# Redesigning a minibinder against a HigB family toxin

The target was a bacterial HigB family toxin from a type II toxin-antitoxin system.

Target sequence: MRVIAKKILRDFWESHADCEQQLKAWFQEANKAEWKNPNEIKQEYPSASILNGNRIVFNIKGNNYRLIVKINYDYQMIWIRFIGTHSEYDKINATEI

Starting binder: NAEDMKRVKSISVRLFRGEKVSFEQRSFLRNLVKSGRAGKAASAVRRLVAILDKVRDAGISNESYLDDNSDVEPIFDEIEAAQ

Structure prediction before any mutation:
Amino acid sequence: MRVIAKKILRDFWESHADCEQQLKAWFQEANKAEWKNPNEIKQEYPSASILNGNRIVFNIKGNNYRLIVKINYDYQMIWIRFIGTHSEYDKINATEI
Amino acid sequence: NAEDMKRVKSISVRLFRGEKVSFEQRSFLRNLVKSGRAGKAASAVRRLVAILDKVRDAGISNESYLDDNSDVEPIFDEIEAAQ
Repeated sequence: MRVIAKKILRDFWESHADCEQQLKAWFQEANKAEWKNPNEIKQEYPSASILNGNRIVFNIKGNNYRLIVKINYDYQMIWIRFIGTHSEYDKINATEI
Repeated sequence: NAEDMKRVKSISVRLFRGEKVSFEQRSFLRNLVKSGRAGKAASAVRRLVAILDKVRDAGISNESYLDDNSDVEPIFDEIEAAQ
């Protein structure tokens, strides 16, 4: 699927080196994937959370980091909405960001 | 009209997937804005044309532009809303 934008992820892993490998791996997998619905994502990422508004929350490097995306399954596009620490995630509304 | 907006959406999807947009498709968008036929989507279509011109003038791909530019989602949303 088309991930928009890679720069958000790159800027984050350049300042958070401990998630670099796992965040790059997520990007490569998402970029190659043709997910048709949230259940296909849940099969590959069992710890992911399915939210309203076509949003998915991924756990990166265990519970240390949260990645929120919004997905357009019809056009195969993924919009990066948030990447941050668990504590930063607790301060935002994942369905509204 | 509805046919024009379907074509705008088709072209915008190509851009936001990082795919090539033809000279004819770009000319269509530019003429739509110039003629005032873009309707409530006019602002979004002008920004779409500006991106296409910037990418071409810089000699980069649409894919390369999208790797570094995260603020394009509002353009897509406005075009979707104009349908």

All structures and binding effects described here were predicted by computation, and none was measured in a lab.

## Step 1: R to Q at position 17, L to R at position 66

In the starting design, the initial lead, R17 hydrogen-bonded through its backbone to target R2 and also bonded to the backbone of target Y75. L66 grazed target I4, A5 and K6.

The calculation disfavored the pair and found no reliable pose. Glutamine may have lacked arginine's reach, or R66 may have been repelled by nearby positive charges on the target.

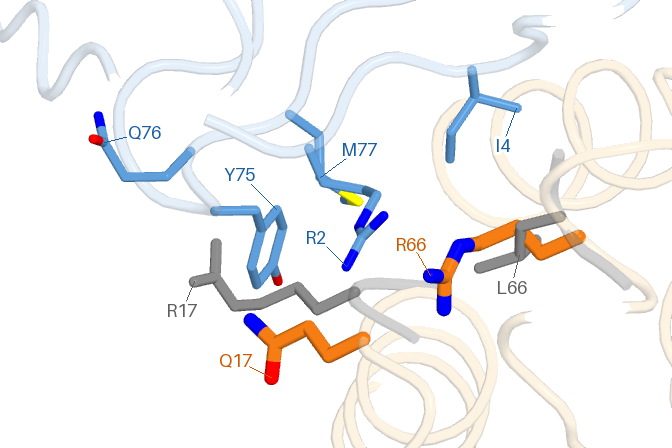
R to Q at 17 and L to R at 66 near target R2, I4 and Y75, with old side chains gray, new ones orange and target residues blue. Dashes in these pictures mark polar contacts in a single prediction; the text counts only contacts that most of the models share.

## Step 2: R to W at position 17, D to M at position 67

Along with R17, this step replaced D67, which formed a salt bridge with target R2 and backbone hydrogen bonds with target K6 and K7.

The modelled interaction got weaker, and the binder's placement became uncertain. Methionine cannot pair with a charge, and tryptophan is a bulky substitute for flexible arginine, so either could have been responsible.

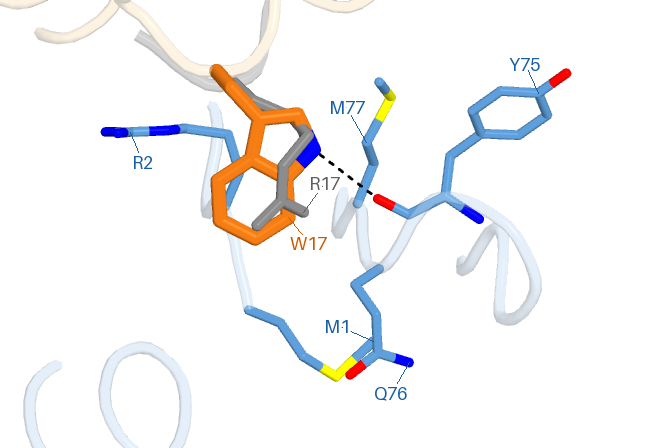
R to W at 17 beside target R2, Y75 and M77.

## Step 3: E to Y at position 73, F to D at position 76

Binder E73 rested on target W79 and formed a salt bridge with target R81. F76 lay against target Y75, M77 and W79.

This variant was disfavored, with no dependable docking. Putting a charge against that hydrophobic patch was probably costly.

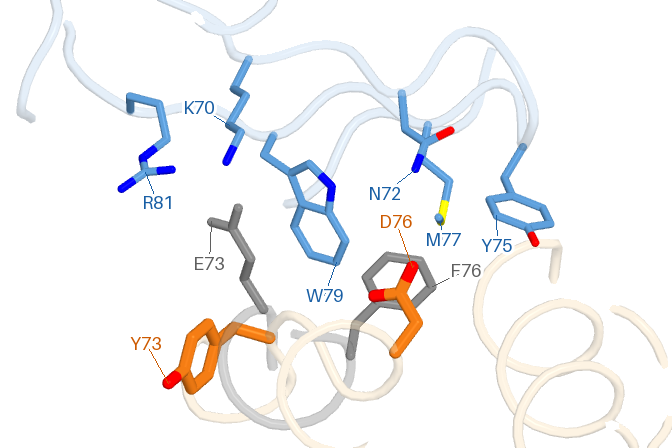
E to Y at 73 and F to D at 76, overlaid on the earlier pose near target Y75, M77, W79 and R81.

## Step 4: K to F at position 9, E to Y at position 73

The same substitution for E73 was now paired with one for K9, which both touched and hydrogen-bonded to target Y75.

The modelled interaction was essentially unchanged, so the lead stayed. F9 still leaned on target Y75, though binder F76 no longer did. Y73 lay against target I4, I8, W79, I80 and R81 and hydrogen-bonded to the target backbone, perhaps only offsetting the lost polar contacts. Since tyrosine could fit here, D76 looked the likelier problem in step 3.

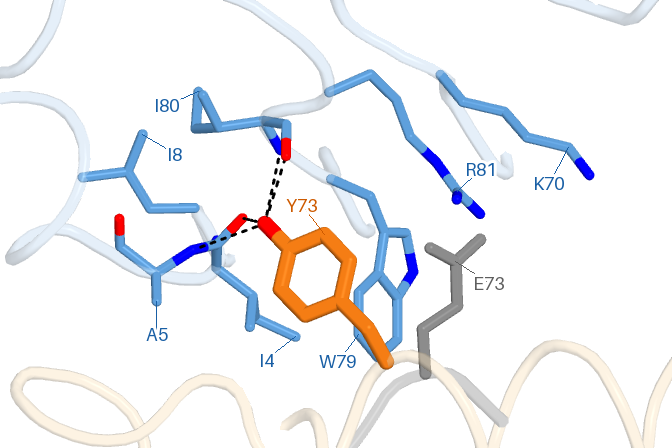
E to Y at 73 among target I4, I8, W79 and R81.

## Step 5: K to L at position 9, E to I at position 63

K9, the neighbor of target Y75, changed together with E63, which lay along target R2 and paired with its charge.

The calculation favored this design, and it became the current lead. L9 only brushed target Y75, I63 kept the packing against target R2, and binder F16 gained contact with target I4. Nonpolar packing may have outweighed the exposed salt bridge, though neither substitution was tested alone.

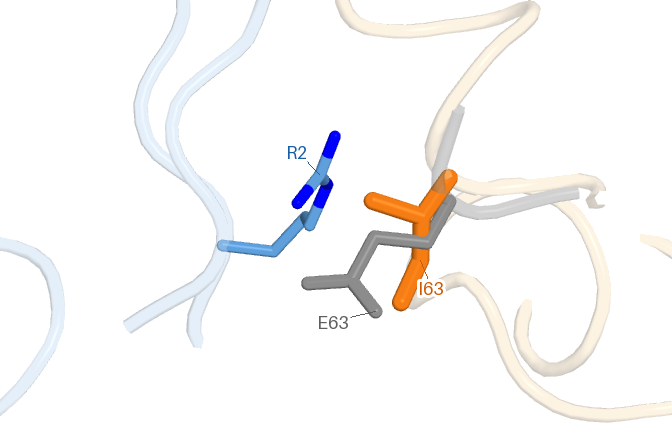
E to I at 63 next to target R2.

## Step 6: L to F at position 66, N to H at position 69

Binder L66 and N69 both made only glancing contact with target I4 and A5.

The modelled interaction weakened. Both new rings stayed marginal, while binder L9, F16 and R17 gained contacts with target Y75, R2 and M77, respectively. The contacts did not explain the decline.

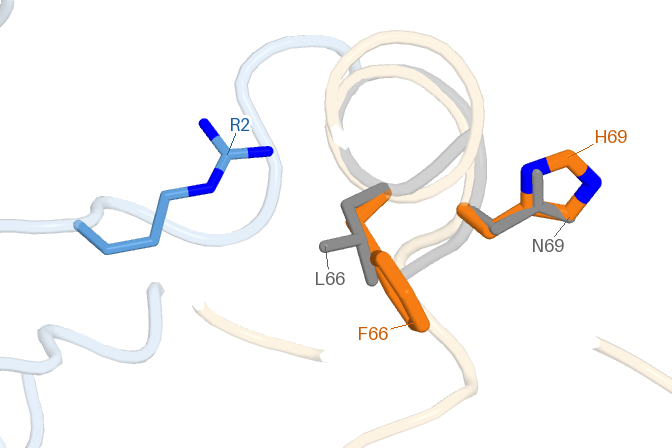
L to F at 66 and N to H at 69 near target R2.

## Step 7: D to T at position 67, N to L at position 69

In the current lead, D67 held its salt bridge to target R2 and its backbone bonds, and also rested on target K6. N69 sat at the fringe of the interface.

The pair was strongly disfavored and yielded no trustworthy pose. As in step 2, losing the negative charge beside target R2 was a plausible cause.

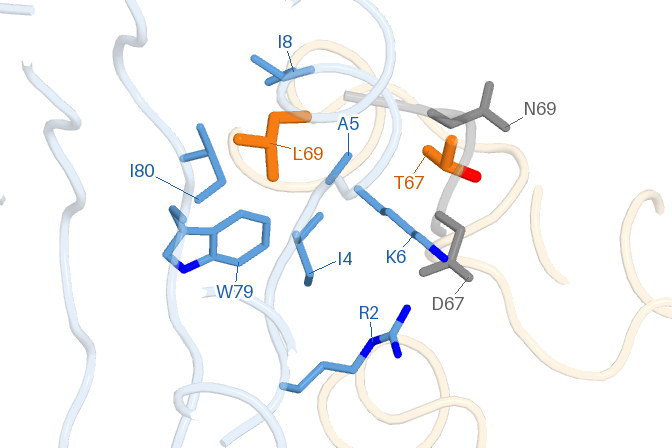
D to T at 67 and N to L at 69, overlaid on the earlier pose near target R2, I4 and K6.

## Step 8: L to A at position 66, E to W at position 73

L66 skimmed target I4 and A5, while E73 contacted target W79 and R81.

The modelled interaction got much weaker, with no settled placement. Tryptophan may have been too large where tyrosine had fitted, or alanine may have removed support within the binder.

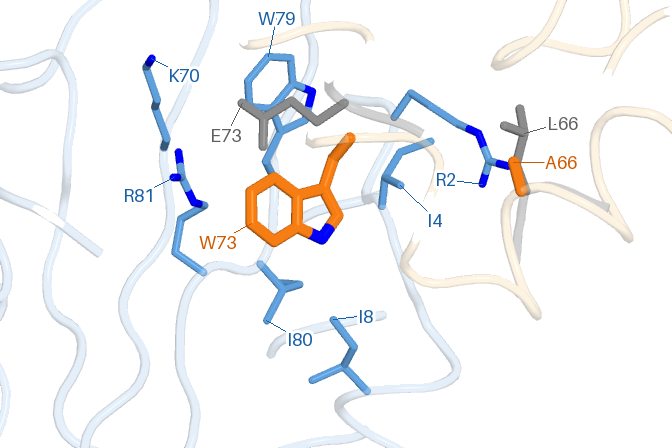
E to W at 73 and L to A at 66 near target I4, W79 and R81.

## Step 9: I to Q at position 63, D to E at position 67

Both original residues engaged target R2, I63 through packing and D67 through charge.

The calculation disfavored the change. Q63 hardly reached target R2, and E67 kept the backbone bonds but lost the salt bridge. Other contacts shifted, with binder F16 leaving target I4 for M77 and binder S70 leaving target I8. Aspartate's length, as well as its charge, seemed to matter.

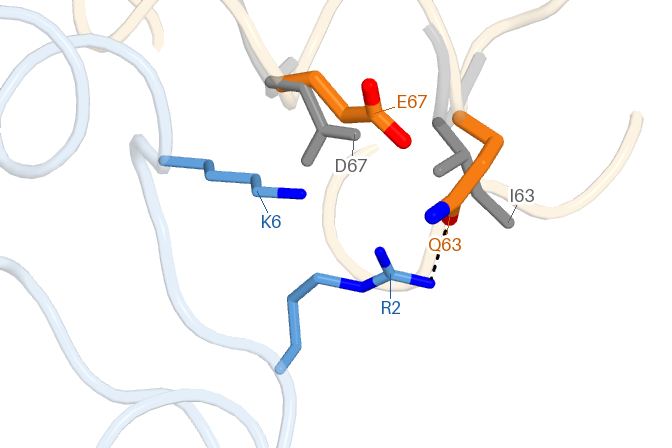
D to E at 67 and I to Q at 63 beside target R2 and K6.

## Step 10: V to Y at position 13, R to Q at position 17

Binder V13 sat against the target's Y75, whose backbone accepted a hydrogen bond from binder R17.

A large drop in the modelled interaction followed, and no convincing pose emerged. Tyrosine may have crowded a space suited to valine, while glutamine may have missed the backbone bond.

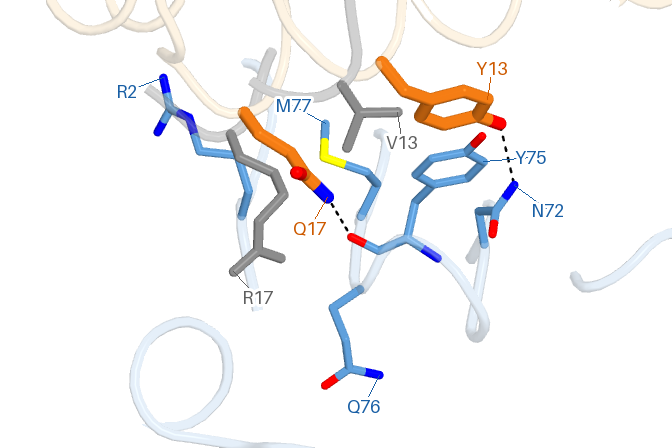
V to Y at 13 and R to Q at 17 around target Y75 and M77.

## Step 11: L to M at position 66, E to M at position 73

These substitutions replaced the peripheral L66 and the E73 that paired with target R81.

The variant was disfavored by the calculation. M66 stayed peripheral, M73 nestled against target I4, W79 and I80, and binder D77 took over the salt bridge to target R81. Binder F16 and R17 also gained contacts, but F76 lost touch with target Y75, which may have outweighed the gains.

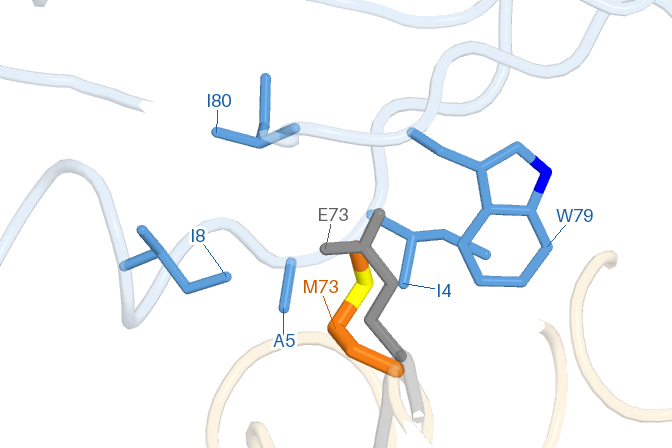
E to M at 73 near target I4, W79 and I80, with the old binder overlaid on the new pose.

## Step 12: K to A at position 6, E to S at position 73

The binder's K6 had no lasting contact with the target, whereas E73 met target W79 and R81.

The modelled interaction became much stronger, making this the current lead. A6 stayed clear of the target, and S73 still touched target W79. Binder D77 paired with target R81, F16 made a backbone bond to target R2, and R17 settled against target M77, although D67 lost its backbone bond to target K6.

Those gains had also appeared in step 11, so they could not be the whole explanation. Here F76 kept its contact with target Y75, perhaps because serine left more room. Helix-friendly alanine may have helped too.

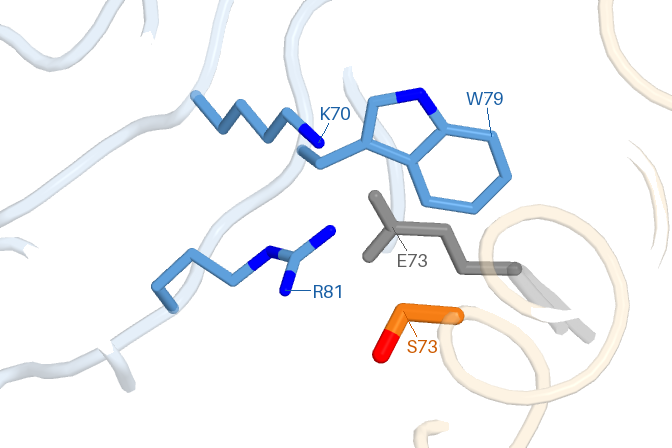
E to S at 73 near target K70, W79 and R81.

## Step 13: R to Q at position 17, L to Y at position 66

R17 now contacted both target M77 and the backbone of target Y75, while L66 brushed target R2 and A5.

The calculation strongly disfavored the pair and could not place the binder reliably. Every variant carrying Q17 had lost its pose, suggesting a need for arginine, although each included another substitution.

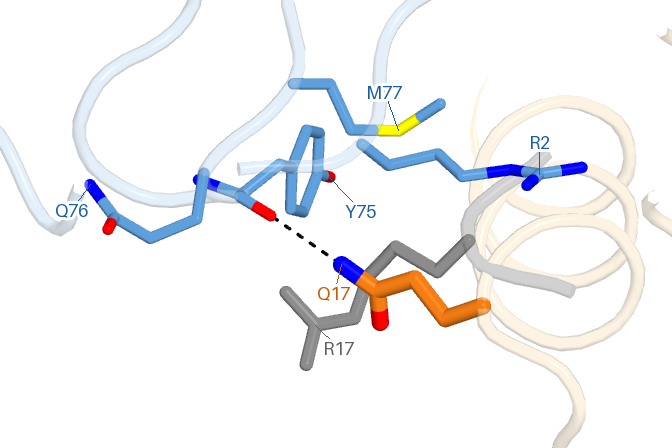
R to Q at 17 beside target Y75 and M77.

## Step 14: L to K at position 9, V to F at position 13

Both binder residues faced target Y75, L9 loosely and V13 snugly.

The modelled interaction weakened sharply, leaving the pose unresolved. The starting design had docked with K9, so suspicion fell on the bulk of F13, echoing Y13 in step 10.

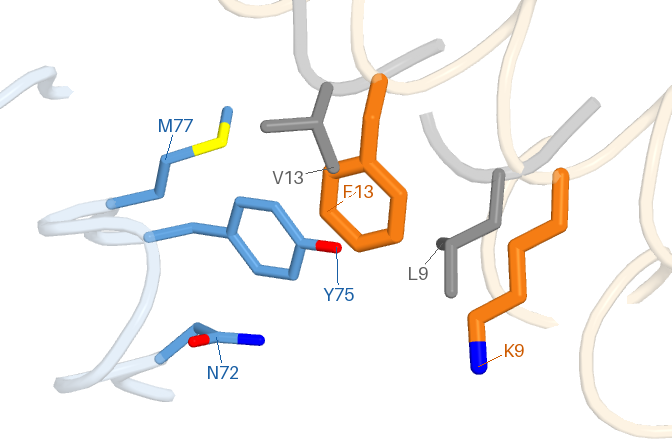
V to F at 13 and L to K at 9 near target Y75.

## Step 15: F to V at position 16, F to S at position 76

Binder F16 covered target I4 and W79 and bonded through its backbone to target R2. F76 covered target Y75, M77 and W79.

This design was heavily disfavored and had no credible pose. Removing both rings probably left the target's hydrophobic patch poorly covered.

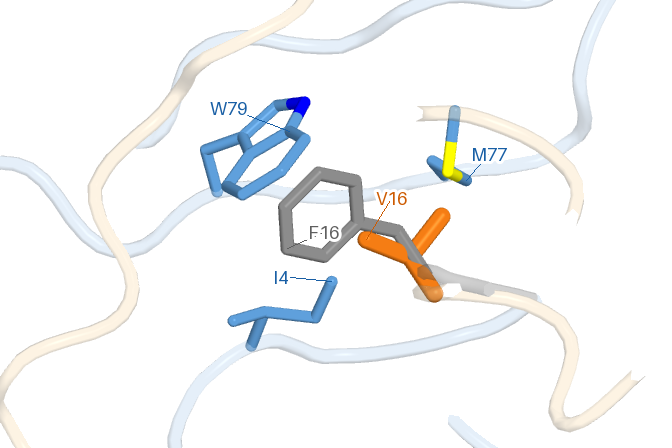
F to V at 16 beside target I4, M77 and W79.

## Step 16: F to Y at position 16, S to Q at position 70

F16, lying on target I4 and W79, changed along with S70, a loop residue touching target I8.

The modelled interaction was far weaker, and docking was uncertain. The added hydroxyl may have been buried without a partner, or glutamine may have overfilled the space by the loop.

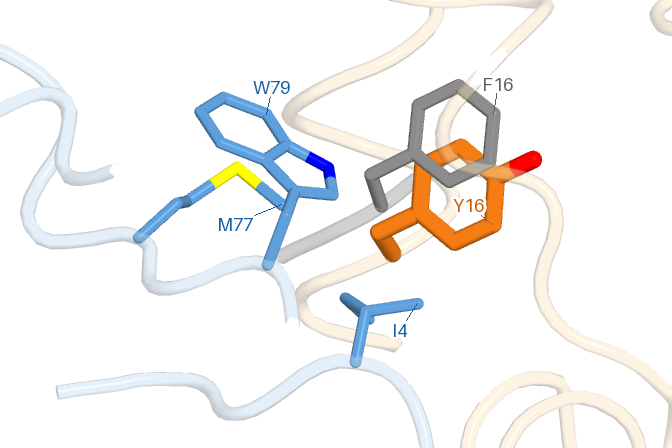
F to Y at 16 beside target I4, M77 and W79.

## Step 17: V to D at position 13, D to L at position 68

V13 pressed against target Y75, and D68 formed a salt bridge with target R10.

The calculation strongly disfavored these substitutions, giving no clear pose. They put a charge at a nonpolar contact and removed one from a charge pair, and either could have hurt.

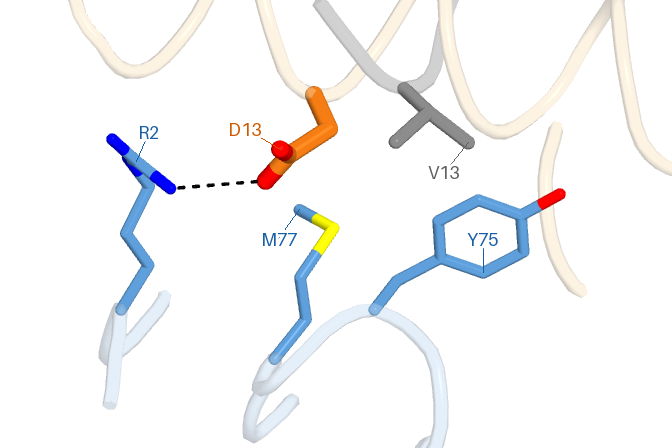
V to D at 13 near target R2, Y75 and M77.

## The best design and what the target wants

The step 12 design was the best overall, with a confidently modelled interface and much stronger predicted binding than the start. It carried K to L at position 9 and E to I at position 63 from step 5, plus K to A at position 6 and E to S at position 73.

Final binder: NAEDMARVLSISVRLFRGEKVSFEQRSFLRNLVKSGRAGKAASAVRRLVAILDKVRDAGISNISYLDDNSDVSPIFDEIEAAQ

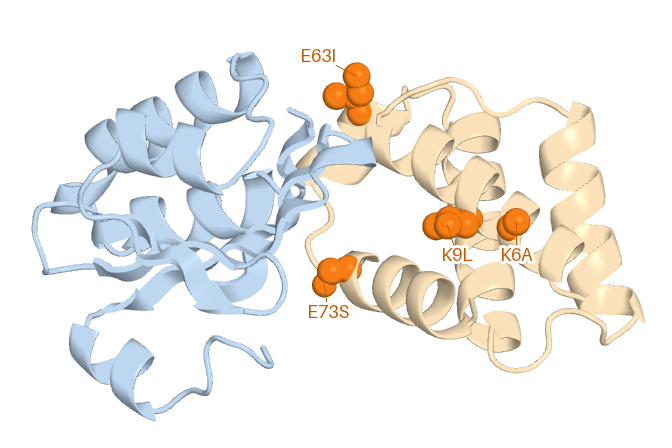
The final complex, with the target pale blue, the binder pale orange and side chains that differ from the start as orange spheres.

The predictions favored a hydrophobic center, with binder F16 and F76 covering target I4, Y75, M77 and W79, and a compact V13 against target Y75. Around it, they favored the long R17 reaching the backbone of target Y75, nonpolar I63 along target R2, and small serines at 70 and 73 against target I8 and W79. Acidic binder residues met the target's positive charges: D67 with R2, D68 with R10, D77 with R81 and E80 with K70.

Because substitutions came in pairs, the lessons for single positions remain inferences. The predictions argued against aromatic or charged residues at 13, small or polar ones at 16 and 76, and replacing R17, D67 or D68. No variant that altered L66 was favored, despite its slight contact with the target, and extra bulk at 73 added contacts without improving predicted binding.